# Mutations in an antibody Fv modelled against ribosomal protein uS9

The target was small ribosomal subunit protein uS9, from the Terrabacteria group: MDTNTAYGTGRRKTSIARVWISAGDGDVQVNDKPVAEYFVRHALVQRALQPLVATQNDGKLSVRAFTKGGGIAGQADALRHGIAKALVALDEENRSLLGPLGLLTRDPRAKERKKPFCRGARRRKQFSKR

The starting antibody Fv was: VH: QVQLVQSGAEVKKPGSSVKVSCKASGGTLLSNAFSWVRQAPGQGLEWMGRIIGGNGIRNYAQKFQGRVTITADKSTSTAYMELSSLRSEDTAVYYCARTKYDIIFSGYYFDYWGQGTLVTVSS VL: DIQMTQSPSSVSASVGDRVTITCRASQGFSYGLAWYQQTPGKAPKLLIYAADNLHSGVPSRFSGSGSGTDFTLTISSLQPEDFATYYCQQYYSTPRTFGPGTKVDIK

The predicted pose of the binder on its target:
Amino acid sequence: MDTNTAYGTGRRKTSIARVWISAGDGDVQVNDKPVAEYFVRHALVQRALQPLVATQNDGKLSVRAFTKGGGIAGQADALRHGIAKALVALDEENRSLLGPLGLLTRDPRAKERKKPFCRGARRRKQFSKR
Amino acid sequence: QVQLVQSGAEVKKPGSSVKVSCKASGGTLLSNAFSWVRQAPGQGLEWMGRIIGGNGIRNYAQKFQGRVTITADKSTSTAYMELSSLRSEDTAVYYCARTKYDIIFSGYYFDYWGQGTLVTVSS
Amino acid sequence: DIQMTQSPSSVSASVGDRVTITCRASQGFSYGLAWYQQTPGKAPKLLIYAADNLHSGVPSRFSGSGSGTDFTLTISSLQPEDFATYYCQQYYSTPRTFGPGTKVDIK
């Protein structure tokens, strides 16, 4: 364990990520695999690693993570959340960069899911009377 | 147009040290990472280590850990590589190269190279 | 560790020839591969990154392809300035490794 290791836990639906970050060569491992091998889809990798880019830490910090639960997309979101939390633990000033981007909150899109919009919303358009 | 200009050739005795400089044009040192790669006569390329210009974080290849020191001077936009306890097998051309990071693969490649510095180790 | 090999180790060719160089990895991957050109007495020069993307200023006669364990650099019509040694480099996983090189000589 080196002197600048920080830890964070991320969550998205049933997905959980446990994340350690440290100074290093920029290597990112998920479940003992390179991140690109684990997620396969480059869009998921870019999404998961967004907090590193947002804090200008891409290529400067190494990440080791363990993800479980849910689907691959949910795990990528859990990883993103976990990396953001670990970055704040590493340097509290990262909060000012990550907070406005919504990267520190667990559930930025849950409102659409919790409101069954399609089931109820269209019924009331019927009473437009004029 | 990135330019990397290295110090001149050196002849060294076994057991001594060498320090090679690499000046980066236009202040690009602070926004970039730089690697040192060497090439023995008639041989391939061997990565030695890198420094991130802005924060000074350094990574060394295991083979060189304990013998190599990479530093940077922000005021002169110059990176340095010092190799100690020189042996005849350290005779090589030493290159500095700008390290380009690929976020998708968590990896790096070298998009601009210095002209190289020949270091000859002989008694 | 991913070990890289190259074939052929050397090739003799004439101006105008199509030259194909193969880089083989000890385990399969996609995209994390670069190609470099080194003329005698000069520094290496990046040709291709991410397996098939031409670096800025590189002539269109150079192309890269491949995935899995086999990656190919192709020079569609060899020019006099193309006589050099070509290296591949994987950057898919740690440690990042170079191939041993392929020398392209004038026939």
């Amino acid at each position: 364990m080196d002197t600048n290791t920080a830890y964070g836990t991320g969550r998205r639906k049933t997905s959980i990520a446990r994340v350690w970050i440290s100074a290093g060569d920029g290597d990112v491992q998920v479940n003992d695999k390179p991140v690109a091998e684990y997620f396969v889809r480059h869009a998921l990798v870019q999404r998961a690693l967004q907090p590193l880019v947002a804090t200008q830490n891409d290529g400067k910090l190494s990440v080791r993570a363990f993800t479980k639960g849910g689907g691959i997309a949910g795990q990528a979101d859990a990883l993103r959340h976990g990396i953001a939390k670990a970055l704040v633990a590493l340097d509290e000033e990262n909060r000012s960069l990550l907070g406005p981007l919504g990267l520190l909150t667990r559930d930025p899109r849950a409102k659409e899911r919790k409101k069954p919009f399609c089931r109820g919303a269209r019924r009331r358009k019927q009473f437009s009377k004029r | 147009q990135v330019q990397l200009v290295q110090s001149g050739a050196e002849v060294k005795k076994p057991g001594s040290s060498v320090k090679v400089s690499c000046k980066a044009s236009g202040g690009t040192l602070l926004s970039n990472a730089f690697s040192w790669v060497r090439q023995a006569p008639g041989q391939g390329l061997e990565w030695m280590g890198r420094i991130i210009g802005g924060n000074g974080i350094r990574n060394y290849a295991q083979k060189f850990q304990g013998r190599v020191t990479i530093t940077a001077d922000k005021s002169t936009s110059t990176a340095y590589m010092e190799l100690s306890s020189l042996r005849s097998e350290d005779t090589a051309v030493y290159y500095c190269a700008r390290t380009k990071y690929d976020i998708i693969f968590s990896g790096y490649y070298f998009d601009y190279w210095g002209q190289g510095t020949l270091v000859t180790v002989s008694s | 560790d991913i070990q890289m090999t190259q074939s052929p180790s050397s090739v003799s060719a004439s101006v105008g020839d199509r030259v194909t160089i193969t880089c083989r990895a000890s385990q399969g991957f996609s995209y994390g591969l670069a190609w470099y050109q080194q003329t005698p007495g000069k520094a290496p020069k990046l040709l291709i990154y991410a397996a098939d993307n031409l670096h800025s200023g590189v002539p269109s006669r150079f192309s890269g392809s491949g995935s899995g364990t086999d990656f190919t650099l192709t020079i569609s019509s060899l020019q006099p300035e193309d006589f050099a040694t070509y290296y591949c480099q994987q950057y898919y996983s740690t440690p990042r490794t170079f191939g041993p090189g392929t020398k392209v000589d004038i026939k």

All structures and binding outcomes were estimated by computation, and none was measured. Binder residues are marked heavy or light and numbered sequentially along each chain; unmarked residues belong to the target.

The site combined two loops, around Asp25 and Gly59, with a helical surface bearing His42, Leu49 and Val53. Initially, heavy CDR-H3 spanned both regions, while heavy CDR-H2 and light Arg96 met the loops. Each variant was made from, and compared with, the best design so far, termed the reference.

## Heavy Asn59Leu/Ile103Asn/Ser106Tyr and light Tyr92Phe

This variant was predicted to bind far worse, and gave no reliable pose. In the reference, heavy Asn59 touched Asp25, heavy Ile103 lay against Leu49 and Val53, heavy Ser106 met Asp27 and Val28, and light Tyr92 rested on Pro34. A polar amide on the hydrophobic patch, or a large ring replacing serine, could have been costly, but neither was tested alone.

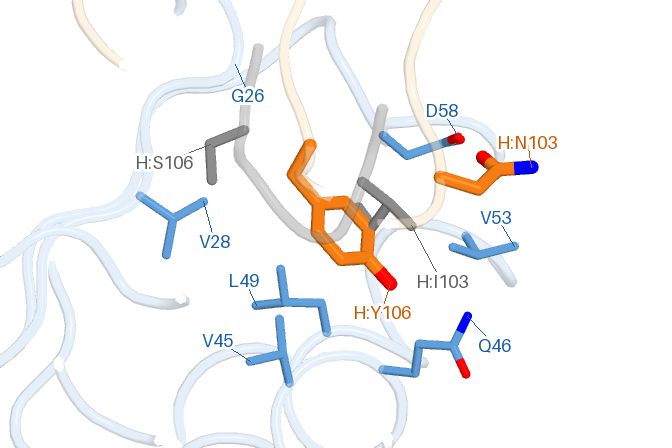
Heavy Ser106Tyr and Ile103Asn near Val28, Leu49 and Val53, with old side chains gray, new ones orange and target residues blue. Dashes in these pictures mark polar contacts in a single prediction; the description keeps to bonds found in a majority of the models.

## Heavy Ile57Leu/Tyr101Leu and light Tyr92Phe/Arg96Ser

Predicted binding was sharply down for this combination, whose placement was uncertain. Heavy Tyr101 had hydrogen-bonded to the Gly26 backbone and packed against Gly26, Asp58 and Gly59, while light Arg96 had formed a salt bridge with Asp25. Their replacements lacked the hydroxyl and the charge, a plausible cause. Heavy Ile57 had only grazed the loops.

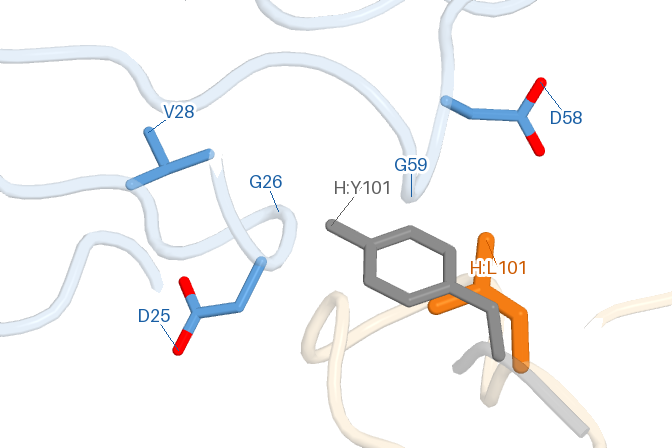
Heavy Tyr101Leu laid onto the earlier pose, near Gly26, Asp58 and Gly59.

## Light Arg96Asp

The affinity estimate fell for light Arg96Asp. The salt bridge to Asp25 disappeared, and the new aspartate made no stable contact. Heavy Asn55 gained backbone hydrogen bonds to Gly24 and Lys60, while heavy Ile103 lost Val53. The charge reversal probably suited the acidic loop poorly.

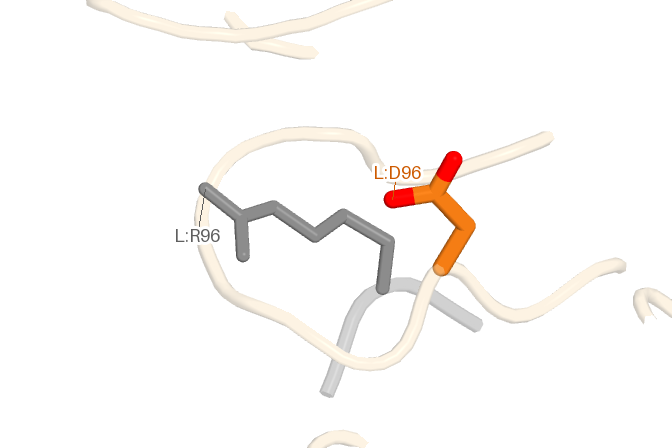
Light Arg96Asp, with the old binder laid onto the new pose and no target residue near enough to draw.

## Heavy Ile104Pro/Tyr108Thr and light Tyr92Gly/Thr94Asp

This variant was modelled as a far weaker binder, without a dependable pose. Heavy Ile104 had packed against His42 and Gln46, and light Tyr92 against Pro34; heavy Tyr108 and light Thr94 had brushed Asp25. Proline may have distorted CDR-H3, glycine removed a packing ring, and aspartate brought like charges together, but these effects were inseparable.

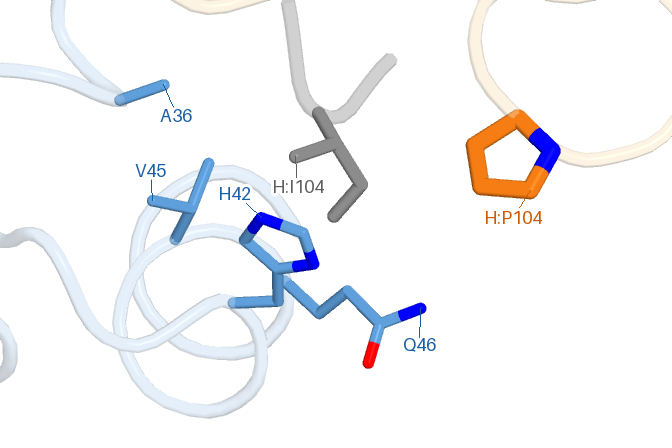
Heavy Ile104Pro laid onto the earlier pose, near His42, Val45 and Gln46.

## Heavy Ile103Leu/Phe105Tyr

Computed binding rose for this pair, which became the reference. Heavy Leu103 kept the hydrophobic contacts with Leu49 and Val53. Heavy Tyr105 still lay against Ala36 and His42, and added a hydrogen bond to His42, although heavy Asn59 lost touch with Asp25. The new bond offered a likely explanation, though leucine may also have contributed.

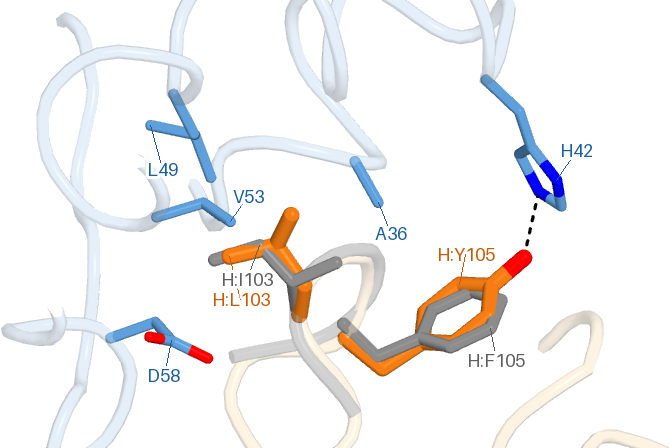
Heavy Ile103Leu and Phe105Tyr beside Leu49, Val53, Ala36 and His42.

## Heavy Leu103Trp

Predicted affinity dropped steeply with heavy Leu103Trp, and no credible pose emerged. The patch formed by Leu49 and Val53 had accepted both isoleucine and leucine, so the indole was probably too bulky despite being hydrophobic.

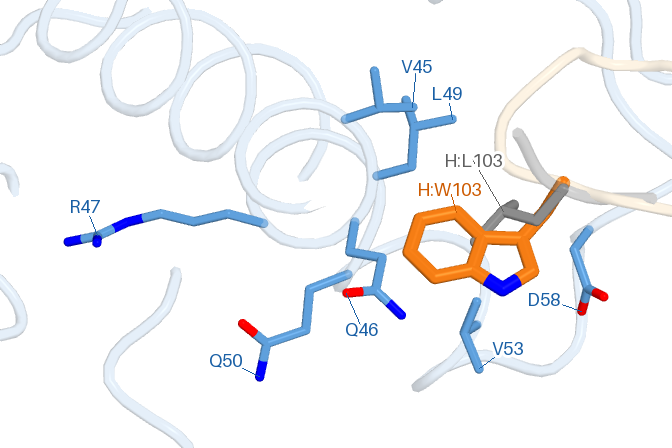
Heavy Leu103Trp near Gln46, Leu49, Gln50 and Val53.

## Heavy Ile104Leu/Tyr108Val

This variant was expected to bind far worse and could not be placed reliably. In the reference, heavy Ile104 contacted His42, Val45 and Gln46, and heavy Tyr108 hydrogen-bonded to the Gly59 backbone. Valine has no side-chain donor and leucine branches differently from isoleucine, so either change might have mattered.

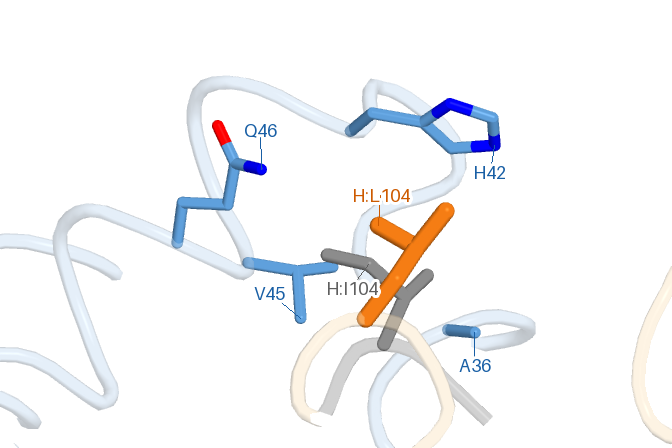
Heavy Ile104Leu near His42, Val45 and Gln46.

## Heavy Ile104Thr

Modelled binding was far lower for heavy Ile104Thr. Threonine retained His42 and Val45 but no longer reached Gln46, a loss unrelieved by a new hydrogen bond from heavy Tyr108 to the Asp25 backbone. Because threonine preserves β-branching, the result suggested that isoleucine's length and hydrophobicity mattered.

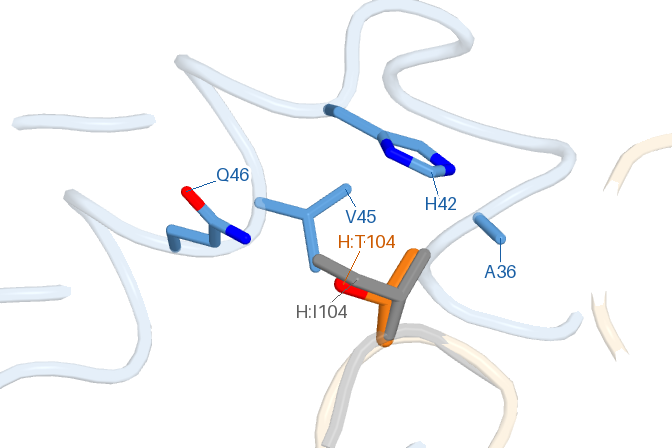
Heavy Ile104Thr beside His42, Val45 and Gln46.

## Heavy Ser31Thr/Gly53Phe/Tyr108Asp and light Tyr31Phe

The affinity prediction fell heavily for this set, and the pose was unresolved. Heavy Ser31 had made no stable contact, while heavy Gly53 and light Tyr31 had only skimmed Lys60 and His42, respectively. Aspartate at heavy 108 replaced a hydrogen-bonding ring with negative charge near an acidic loop, and phenylalanine may have crowded CDR-H2; neither cause was isolated.

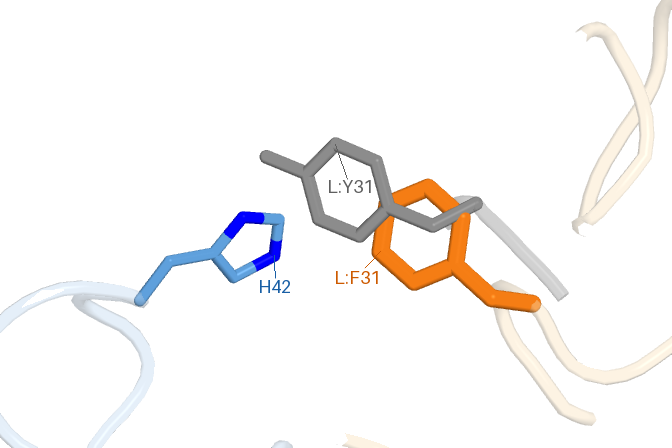
Light Tyr31Phe near His42.

## Heavy Ile57Tyr

The heavy Ile57Tyr variant was predicted to bind about as well, and was not retained. The ring kept isoleucine's contacts with Ala23 and Gly24 and extended to Asp25, apparently adding little.

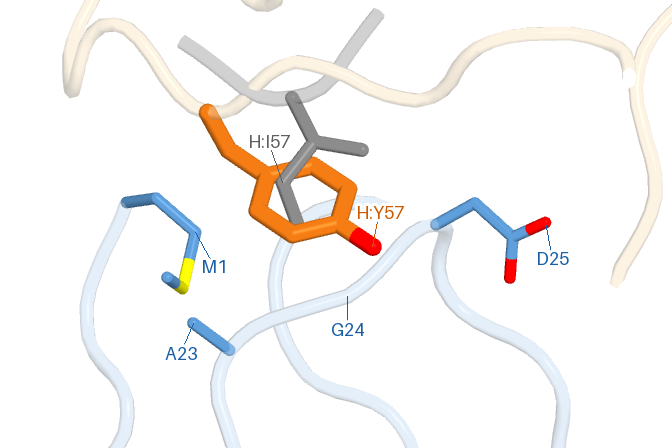
Heavy Ile57Tyr beside Ala23, Gly24 and Asp25.

## Heavy Ile57Tyr/Ser106Thr/Tyr108Trp and light Tyr31Met

Computed binding went up for this combination, the next reference. Heavy Tyr57 kept its packing and hydrogen-bonded to the Gly24 backbone. Heavy Thr106 packed against Val28, whereas serine had touched Asp27, and heavy Trp108 bonded to the backbone of Asp25 instead of Gly59. Light Met31 lost the marginal His42 contact. Since heavy Ile57Tyr alone had been neutral, the gain probably required other changes, perhaps threonine's extra methyl group or the indole.

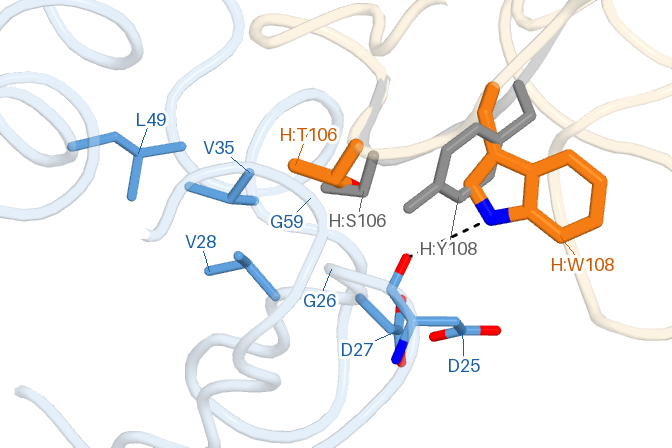
Heavy Ser106Thr and Tyr108Trp near Asp25, Asp27, Val28 and Gly59.

## Heavy Leu29Ser/Tyr57Lys

Estimated affinity stayed level with this pair, and the reference stood. Heavy position 29 made no stable contact in either form. Heavy Lys57 exchanged the Ala23 and Gly24 contacts for a salt bridge with Asp2, while heavy Trp108 gained packing on Gly59 and heavy Arg50 lost its bond there. These changes may have offset one another.

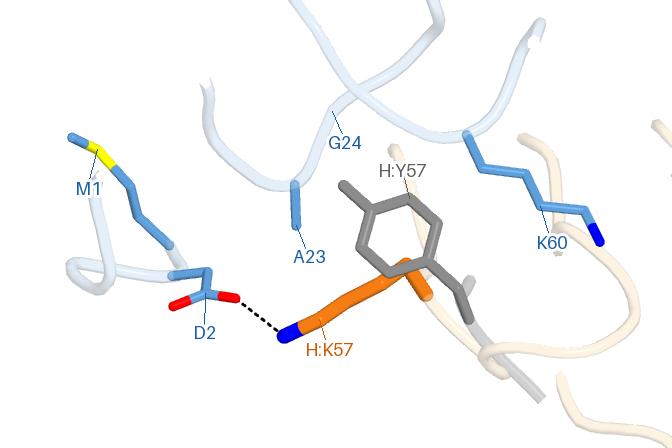
Heavy Tyr57Lys near Asp2, Ala23 and Gly24.

## Heavy Thr99Leu

This variant was modelled to bind better and was carried forward. Neither side chain at this CDR-H3 position contacted the target stably. Elsewhere, heavy Arg50 traded its Gly59 hydrogen bond for a salt bridge with Asp25, heavy Ile52 moved from Lys60 to Asp25, and heavy Asn55 replaced heavy Tyr57 against Ala23. Leucine may have acted indirectly, by repacking the antibody loops.

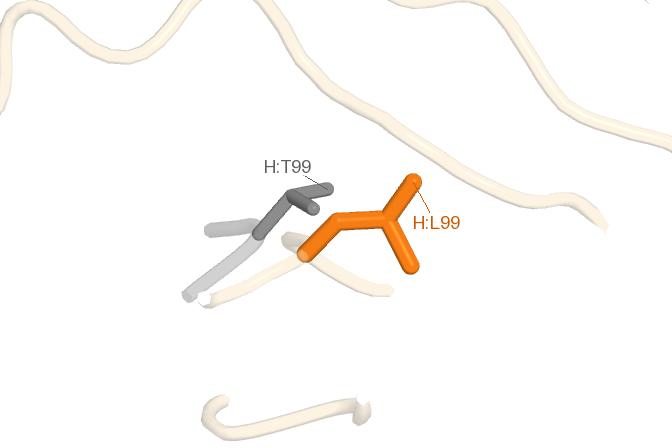
Heavy Thr99Leu, with no target residue near enough to draw.

## Heavy Gly56Asp

Predicted binding was flat for heavy Gly56Asp, which was not kept. Neither residue at this CDR-H2 position engaged the target, which probably explained the tolerance. Light Tyr92 lost a hydrogen bond to Glu37 without evident cost.

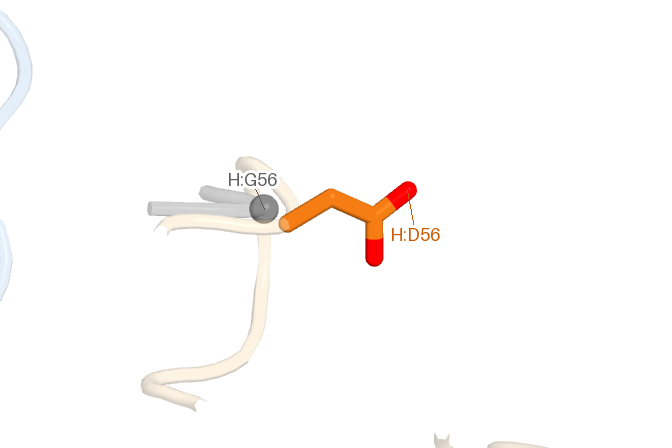
Heavy Gly56Asp, with no target residue in drawing range.

## Heavy Leu29Ser/Leu30Asp

The affinity estimate hardly moved for this pair, leaving the reference unchanged. Neither CDR-H1 leucine had made a stable contact, and heavy Asp30 only grazed Lys60, apparently too loosely to benefit from the opposite charge.

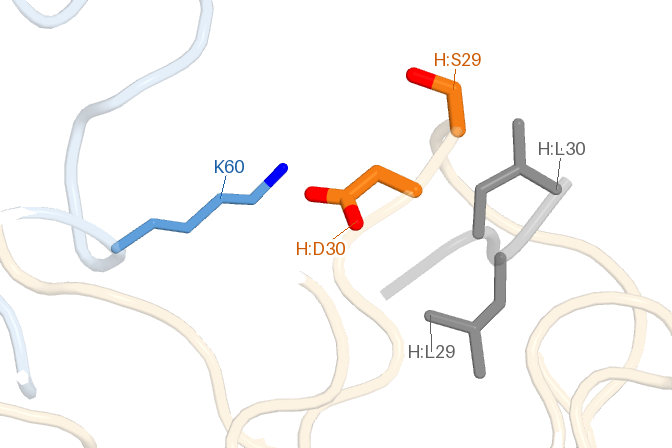
Heavy Leu30Asp and Leu29Ser, shown with Lys60.

## Heavy Ile52Ser/Tyr101Phe/Leu103Asp and light Tyr92Phe

This variant was predicted to bind far worse, with no trustworthy pose. It shortened heavy Ile52, which had packed against Asp25, and put a charge at the position facing Leu49 and Val53. It also removed the hydroxyls of heavy Tyr101 and light Tyr92, residues that had hydrogen-bonded to Gly26 and Glu37, respectively. Burying the charge seemed especially unfavorable, but blame could not be assigned.

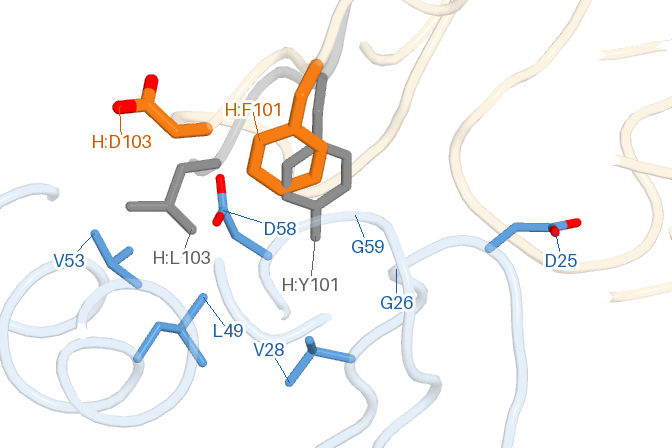
Heavy Tyr101Phe and Leu103Asp near Gly26, Asp58, Leu49 and Val53.

## The resulting design and the preferences of the site

The best design carried heavy Ile57Tyr/Thr99Leu/Ile103Leu/Phe105Tyr/Ser106Thr/Tyr108Trp and light Tyr31Met. It had a confidently modelled interface and was predicted to bind far better than the starting Fv.

Its sequence was: VH: QVQLVQSGAEVKKPGSSVKVSCKASGGTLLSNAFSWVRQAPGQGLEWMGRIIGGNGYRNYAQKFQGRVTITADKSTSTAYMELSSLRSEDTAVYYCARLKYDLIYTGWYFDYWGQGTLVTVSS VL: DIQMTQSPSSVSASVGDRVTITCRASQGFSMGLAWYQQTPGKAPKLLIYAADNLHSGVPSRFSGSGSGTDFTLTISSLQPEDFATYYCQQYYSTPRTFGPGTKVDIK

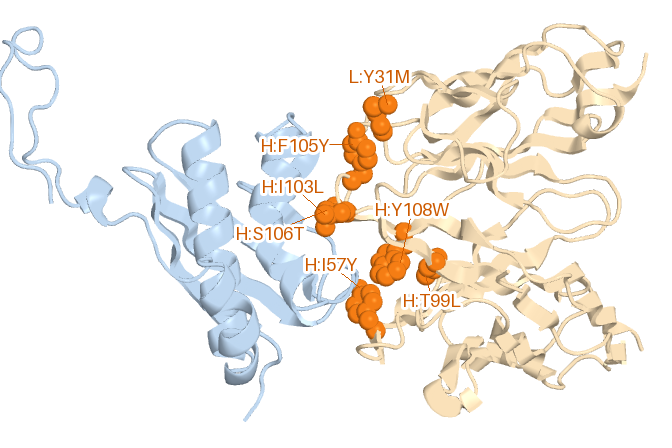
The final complex, with the target pale blue, the binder pale orange and side chains differing from the start as orange spheres.

The predictions favored an interface carried by CDR-H3. On the helical surface, this meant a medium aliphatic residue at heavy 103 against Leu49 and Val53, isoleucine at heavy 104 against His42, Val45 and Gln46, and tyrosine at heavy 105 bonding to His42. Heavy Thr106 covered Val28, while heavy Tyr101 and Trp108 supplied rings able to hydrogen-bond to the loop backbone, and light Tyr92 rested on Pro34. Support for most of these came from contacts and combined mutations.

Around Asp25, the models favored keeping heavy Arg50 and light Arg96, with heavy Leu99 helping indirectly. Heavy positions 29, 30, 56 and 57 tolerated the substitutions examined. The clearest changes to avoid were tryptophan at heavy 103, a smaller polar residue at heavy 104 and negative charge at light 96. Combined variants also cautioned against polar residues at heavy 103 and small side chains at heavy 108.